# Tuning a minibinder against a bacterial nitroreductase

The target is a bacterial nitroreductase, from a family of flavin enzymes that reduce nitro compounds. The site is mostly loops, with a helical patch alongside, and mixes positively charged side chains with aromatic rings and a few acidic groups.

Target sequence: MNETLKNIRNRRSTRAFLPEQINGAHLTEIIDAGIYAPSANNQQPWHFTVIQRKDIIDRLSDAFKEIAKDSDNEYIRRFSDNEKFHVFYNAPTVVLVSGDINIKSAPVDCGIATQNMLIAAESLEIGSCWVGLIAILLNSEKGKDFIKELEIPEGFKQIHAFCLGYKKIEVTNAPKRKENNVNYIK

The starting design, a 94-residue minibinder: GVPFDYDFIMDEVEDVLLQLRSVPPERPDAADLQEAFAQEIKGLLDALAEGQQGEDANGPLPDGSPVATPEQRARYEELKAEYEAALATIAAQQ

Predicted complex (target, then binder):
Amino acid sequence: MNETLKNIRNRRSTRAFLPEQINGAHLTEIIDAGIYAPSANNQQPWHFTVIQRKDIIDRLSDAFKEIAKDSDNEYIRRFSDNEKFHVFYNAPTVVLVSGDINIKSAPVDCGIATQNMLIAAESLEIGSCWVGLIAILLNSEKGKDFIKELEIPEGFKQIHAFCLGYKKIEVTNAPKRKENNVNYIK
Amino acid sequence: GVPFDYDFIMDEVEDVLLQLRSVPPERPDAADLQEAFAQEIKGLLDALAEGQQGEDANGPLPDGSPVATPEQRARYEELKAEYEAALATIAAQQ
């Protein structure tokens, strides 16, 4: 199995990170992998906001937990009850992925770009975790001050985020894969 | 709002269980990591348990989410048992 296939098979959601910041050249390679993703009509409707300031990362997590406290959804509300929960798992780097609101394919294109970046991170022995929850905060009224502080351009909607960092633990097993989800026409 | 998705939450429980089981017991911070993962799993399982308390399938949950199917309830019980077994293993290590 070549290195590309190995990295695809081996990538896991990392939920425990070392506090050390990732290598800057590796971060550049990871972001570049996202920039080189395909998109509908080559529209490239994404914007990536790279955050490496712990104070901002922690304020985002705290603000999400405040919104979660008032949610009608029990699943969302549970995050506010967990004092140890950090929405980015205390990762030293967070990438916010925003999509052009005028391009219908933007959420799919952003997901493809993000997956490219997650595989690139794995190939550099950097852990990653997809974080969708933060979009609830950033697209809310309470998120507007963050959008301004983070300099996310007008006309973009927050789609998701992912976090990056060196792995504190190694997760070698994959979650159980579902069966009967492939159909061949031969 | 965000719809309550039983399968999504159970997939998340399974993923965090893998994290919990992967913590090496000899790490100086093993207990802290195990407690953090265990607390996250407990919250997810508690949310799933709320979805199973309907006595009558009269409609979706208050937020519009569907009531758990028998297959989803069975999967929940399996994941809960796996979580409890993991906690017992951790306690035996201490």

The binder's first helix lay against target R15 and the loop from K168 to K176. Its second helix ran past target K84 and Y89 toward E74, and both helices touched target Y75. All structures and outcomes here were predicted by a computational model, and none has been tested experimentally.

## Step 1: A47→R

Binder A47, in the second helix, only grazed target E74, Y75 and R78. Arginine here was predicted to be strongly deleterious, and the starting design stayed. R47 hardly reached target E74, while binder E35 and E50 lost their packing against target K84 and E74, respectively. The long side chain probably did not fit where the helix approaches the target.

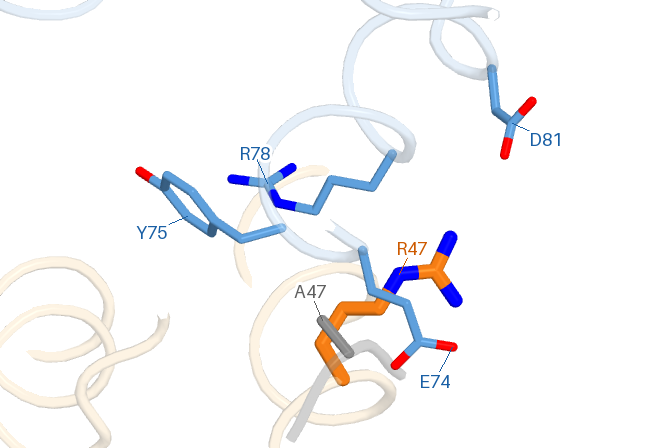
A47→R near target E74, Y75 and R78, with the old side chain in gray, the new one in orange and target residues in blue. Only one of the repeated predictions is pictured each time, with dashes for its possible hydrogen bonds; the description keeps to bonds found in a majority of the models.

## Step 2: F8→E

In the first helix, binder F8 rested against target Y75. The swap to glutamate was predicted to be neutral and was not kept. E8 made no lasting contact with the target, which suggests that the ring had contributed little.

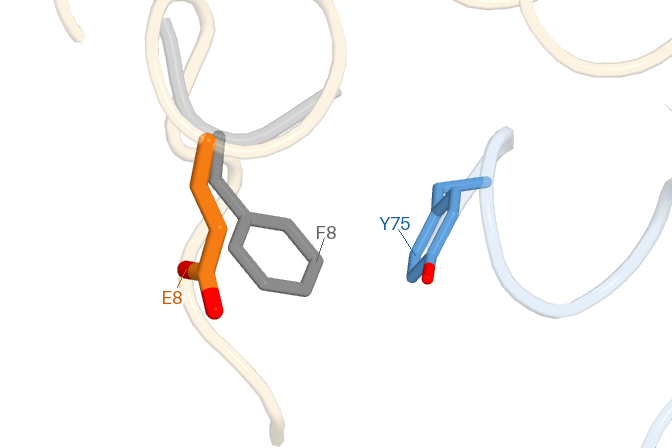
F8→E beside target Y75.

## Step 3: I9→V

The neighboring binder residue, I9, also touched target Y75. The prediction for valine was neutral, so isoleucine stayed. V9 still reached the tyrosine, apparently doing the same job with one carbon fewer.

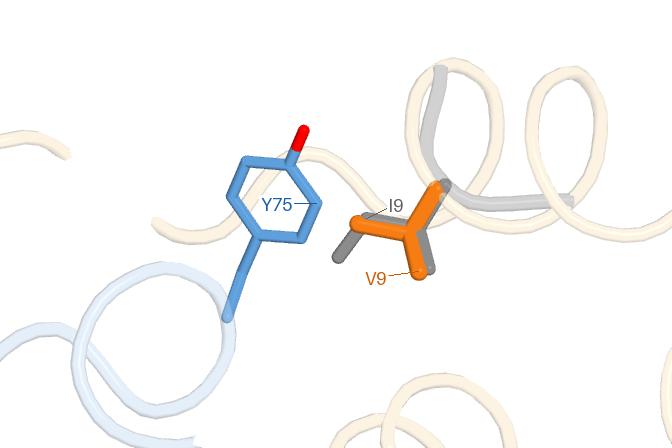
I9→V next to target Y75.

## Step 4: Q19→N

Binder Q19, in the first helix, hydrogen-bonded to the backbone of target S13 and lay against R15. Shortening it to asparagine was predicted to be strongly beneficial, and this became the best design so far.

N19 kept those contacts, added a hydrogen bond to the backbone of target R15 and touched I169. Binder E40 also settled against target Y89. Backbone groups have little freedom to move toward a partner, so the shorter amide probably sat at a better distance from them.

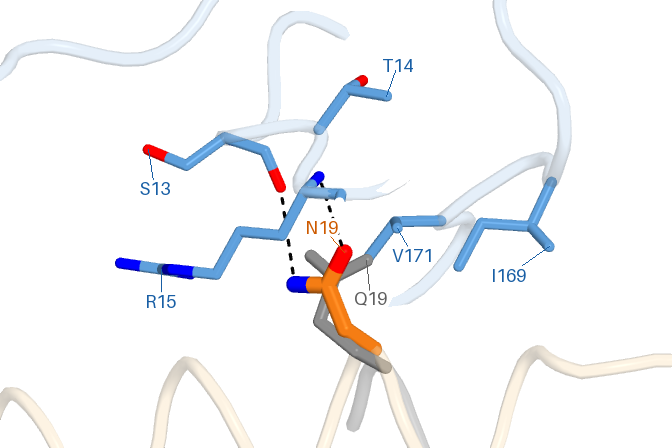
Q19→N among target S13, T14, R15 and I169.

## Step 5: F37→W

From the second helix, binder F37 pressed against target R15 and I169. Tryptophan was predicted to be strongly deleterious and was dropped. W37 kept target R15 but traded I169 for A16. Binder N19 also lost target I169, which now touched binder R27 and L33. The larger ring likely disturbed a closely fitted cluster.

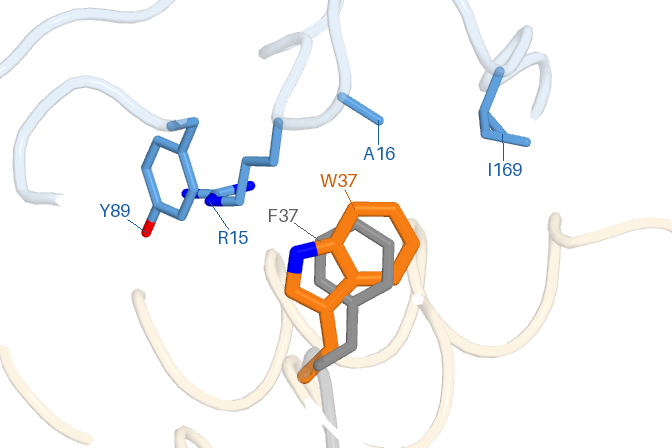
F37→W with target R15, A16, Y89 and I169.

## Step 6: N19→R + D29→E + Q39→D

Binder N19 bonded to the target backbone at S13 and R15, loop residue D29 formed a salt bridge with target K168, and second-helix Q39 touched target N82. Together, the mutations were predicted to be strongly deleterious, and none was kept.

The variant could not be placed reliably on the target, so its contacts are unknown. Replacing a small amide with a long, positive side chain beside target R15 is a plausible cause, but the three effects cannot be separated.

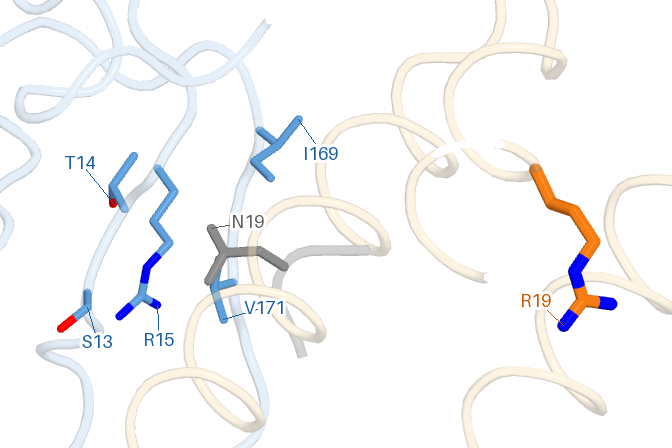
N19→R, with the variant laid onto the earlier design's pose, near target S13, R15 and I169.

## Step 7: G51→R

Binder G51, in the second helix, had no consistent partner on the target. A beneficial prediction made the arginine variant the best design so far. R51 lay along target E74 and formed a salt bridge with it, while binder E50 gained one with target R77. Charge pairing probably helped, and replacing glycine may also have steadied the helix.

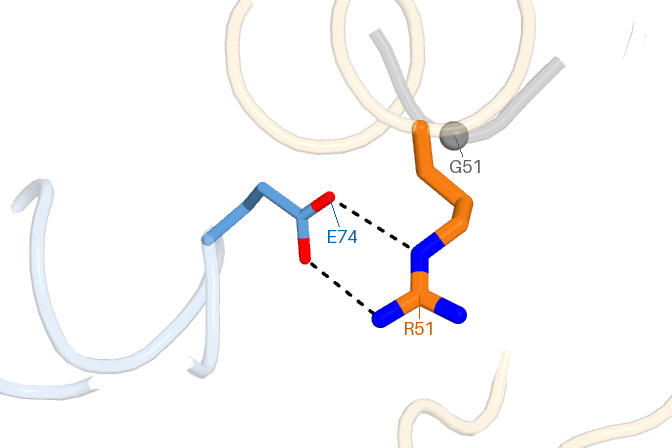
G51→R beside target E74.

## Step 8: E14→I + Q39→N + E50→R

Binder E14, in the first helix, touched target P175 and hydrogen-bonded to the backbone of K176. Binder Q39 hydrogen-bonded to target N82, and binder E50 paired with target R77 and R78 while sitting near the like-charged E74. This combination was predicted to be deleterious and was set aside.

I14 still touched target P175 but lost the hydrogen bond. N39 only brushed target N82, as R50 did target R78. The loss of polar contacts likely outweighed any relief of repulsion, though no single mutation can be blamed.

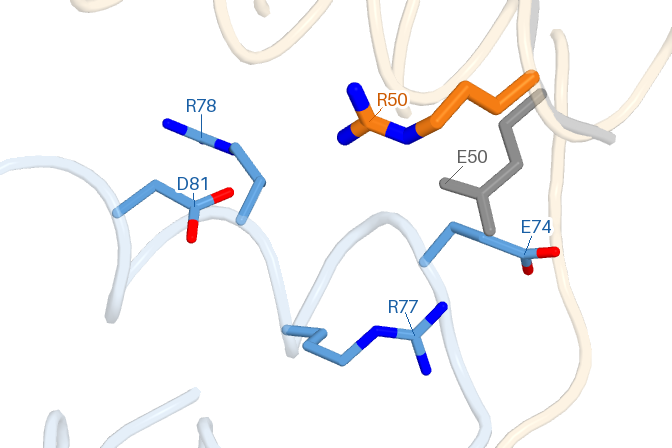
E50→R among target E74, R77, R78 and D81.

## Step 9: S22→M

Binder S22, in the first helix, sat against target V171. Methionine was predicted to be deleterious, so serine remained. M22 reached target T172 as well as V171, but binder N19 lost its hydrogen bonds to the target backbone. The added bulk may have pushed that asparagine out of position.

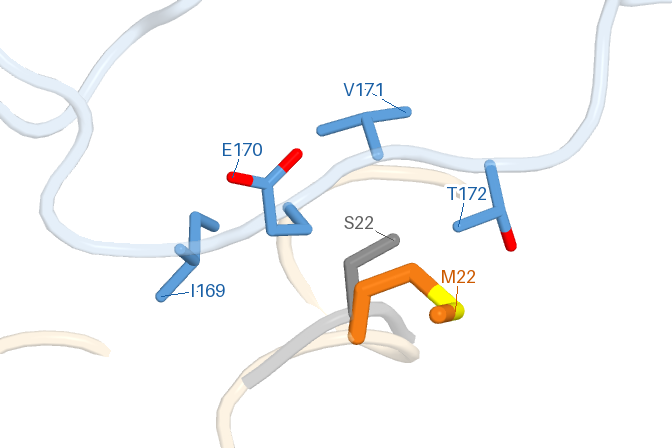
S22→M along target I169, E170, V171 and T172.

## Step 10: E12→H

In the first helix, binder E12 leaned on target Y75 and hydrogen-bonded to it. Histidine came out neutral in the prediction and was not adopted. H12 preserved both interactions and added contact with target F79, while binder D46 lost touch with target R78. Either side chain seemed to serve.

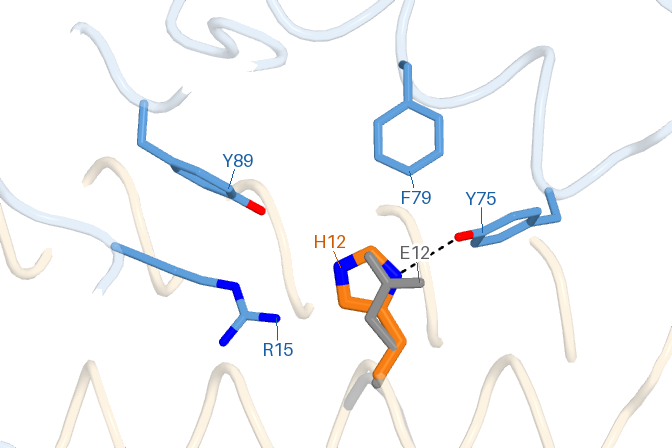
E12→H with target R15, Y75, F79 and Y89.

## Step 11: Q39→L

Binder Q39 lay against target N82 and shared a hydrogen bond with it. Leucine was predicted to be neutral, leaving the best design so far unchanged. L39 rested on target K84 instead, so the hydrogen bond was probably dispensable.

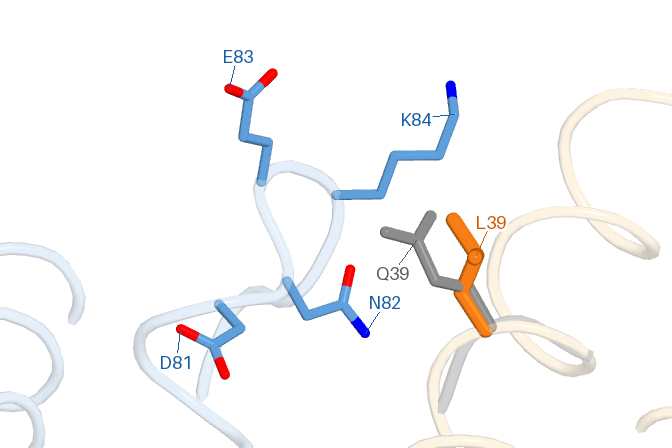
Q39→L near target N82 and K84.

## Step 12: R27→L

Binder loop residue R27 touched target K168, bringing like charges together. The predicted effect of leucine was neutral, and arginine stayed. L27 kept the contact without the repulsion. Elsewhere, binder L33 reached target A16 and binder E35 lost its salt bridge to target K84. These changes may have canceled out, or the repulsion may have been mild.

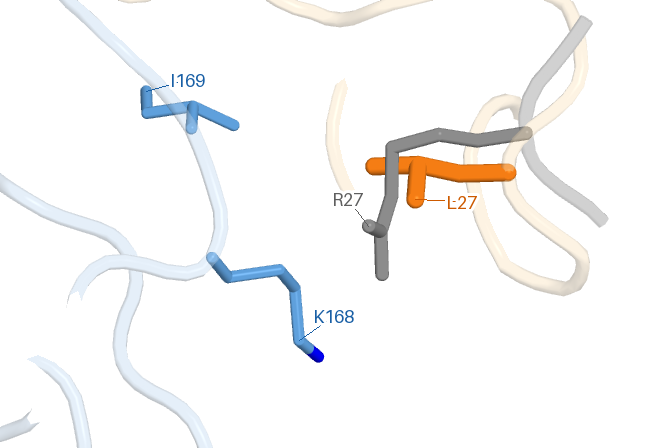
R27→L beside target K168 and I169.

## Step 13: Q39→L + L44→A + G54→K

Along the binder's second helix, Q39 hydrogen-bonded to target N82, L44 touched target Y75, and G54 had no regular contact. The trio was predicted to be beneficial and was carried into the best design so far.

L39 lay against target N82, A44 still touched target Y75, and K54 formed a salt bridge with target E74 despite the nearby R77. Binder A47 gained contact with target Y75, while binder F8 and E12 left it, E12 pairing with target R15 instead. The backbone of binder P3 also hydrogen-bonded to target N73.

Since Q39→L alone was predicted to be neutral, the gain plausibly involved the new charge pair or a closer fit around the tyrosine, but neither was tested separately.

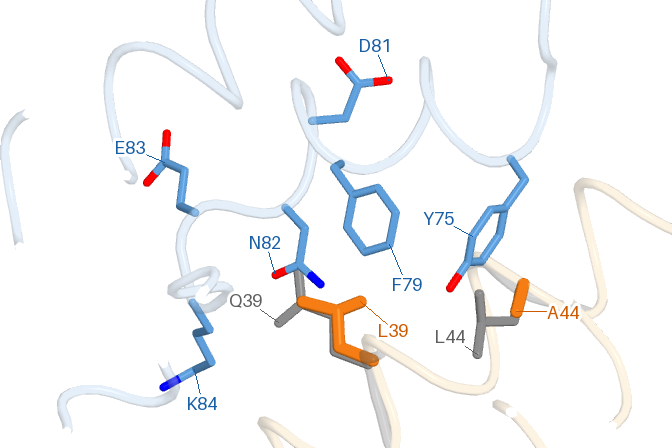
Q39→L + L44→A with target Y75, F79, N82 and K84.

## Step 14: V16→D

Binder V16, in the first helix, made nonpolar contact with target R15. Aspartate was predicted to be deleterious and was discarded. D16 did form a salt bridge with that arginine, but binder D15 lost its packing there, and binder E40 lost its hold on target Y89. With binder E12 and D15 already paired to target R15, another acid probably crowded the area with negative charge.

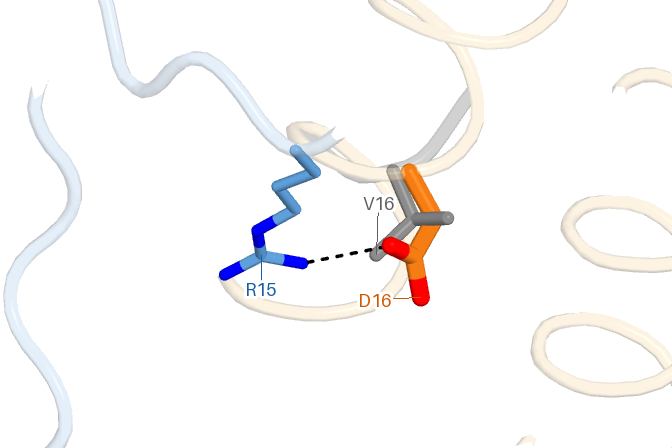
V16→D next to target R15.

## Step 15: D15→Y + E35→D + A47→Q

Binder D15 and E35 formed salt bridges with target R15 and K84, respectively, and binder A47 nestled against target E74 and Y75. The set was predicted to be strongly deleterious and was not kept.

Y15 touched target P175 instead of R15, and D35 scarcely reached target K84. Q47 hydrogen-bonded to the backbone of target E74 but left Y75, and binder V2 and P3 also lost contacts. Both the broken salt bridges and the bulk at position 47, which echoes step 1, may have contributed.

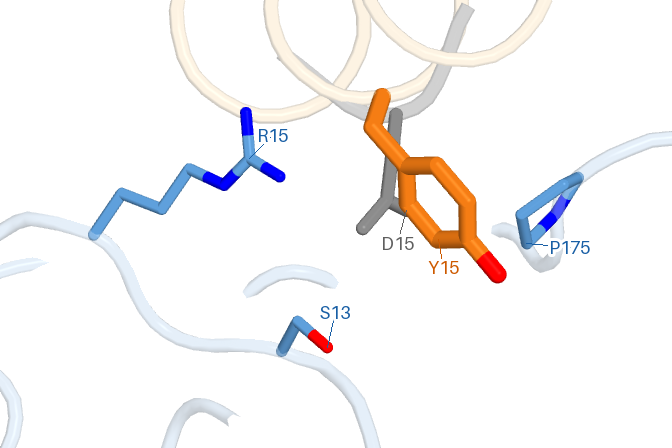
D15→Y among target S13, R15 and P175.

## The resulting design

The best design overall came from step 13 and carried Q19→N + Q39→L + L44→A + G51→R + G54→K. Relative to the start, these mutations together were predicted to be strongly beneficial, and the interface was modelled with confidence.

Final sequence: GVPFDYDFIMDEVEDVLLNLRSVPPERPDAADLQEAFALEIKGALDALAERQQKEDANGPLPDGSPVATPEQRARYEELKAEYEAALATIAAQQ

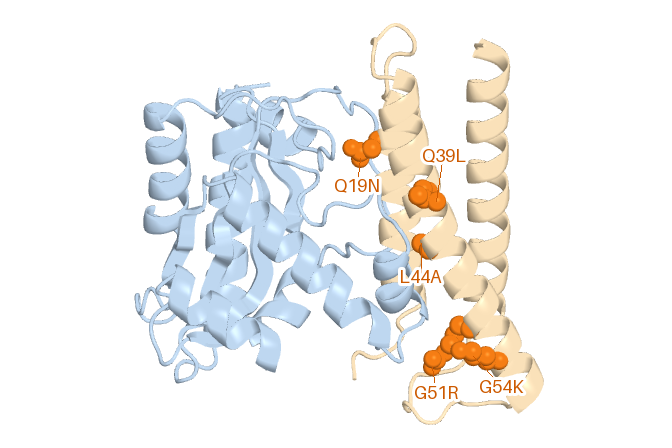
The whole final complex, with the target in pale blue, the binder in pale orange and side chains that differ from the start as orange spheres.

## What this target wants from a binder

Around target S13, R15 and I169, the predictions favor a precise fit: asparagine at binder position 19 to bond with the backbone, phenylalanine at 37, nonpolar valine at 16 and a small residue at 22.

Near target E74 and Y75, they favor arginine at binder position 51 and alanine at 47. Alanine at 44 and lysine at 54 were favored as part of a group. Acidic residues at binder positions 14, 15, 29, 35 and 50 look worth keeping, mostly as partners for the target's positive charges, although they were only changed in combinations. Binder positions 8, 9, 12, 27 and 39 tolerated the single mutations tried.

The predictions argue against extra bulk at binder positions 22, 37 and 47, and against an acid at 16. On this surface, a new contact tended to be a poor trade when it disturbed the network around target R15.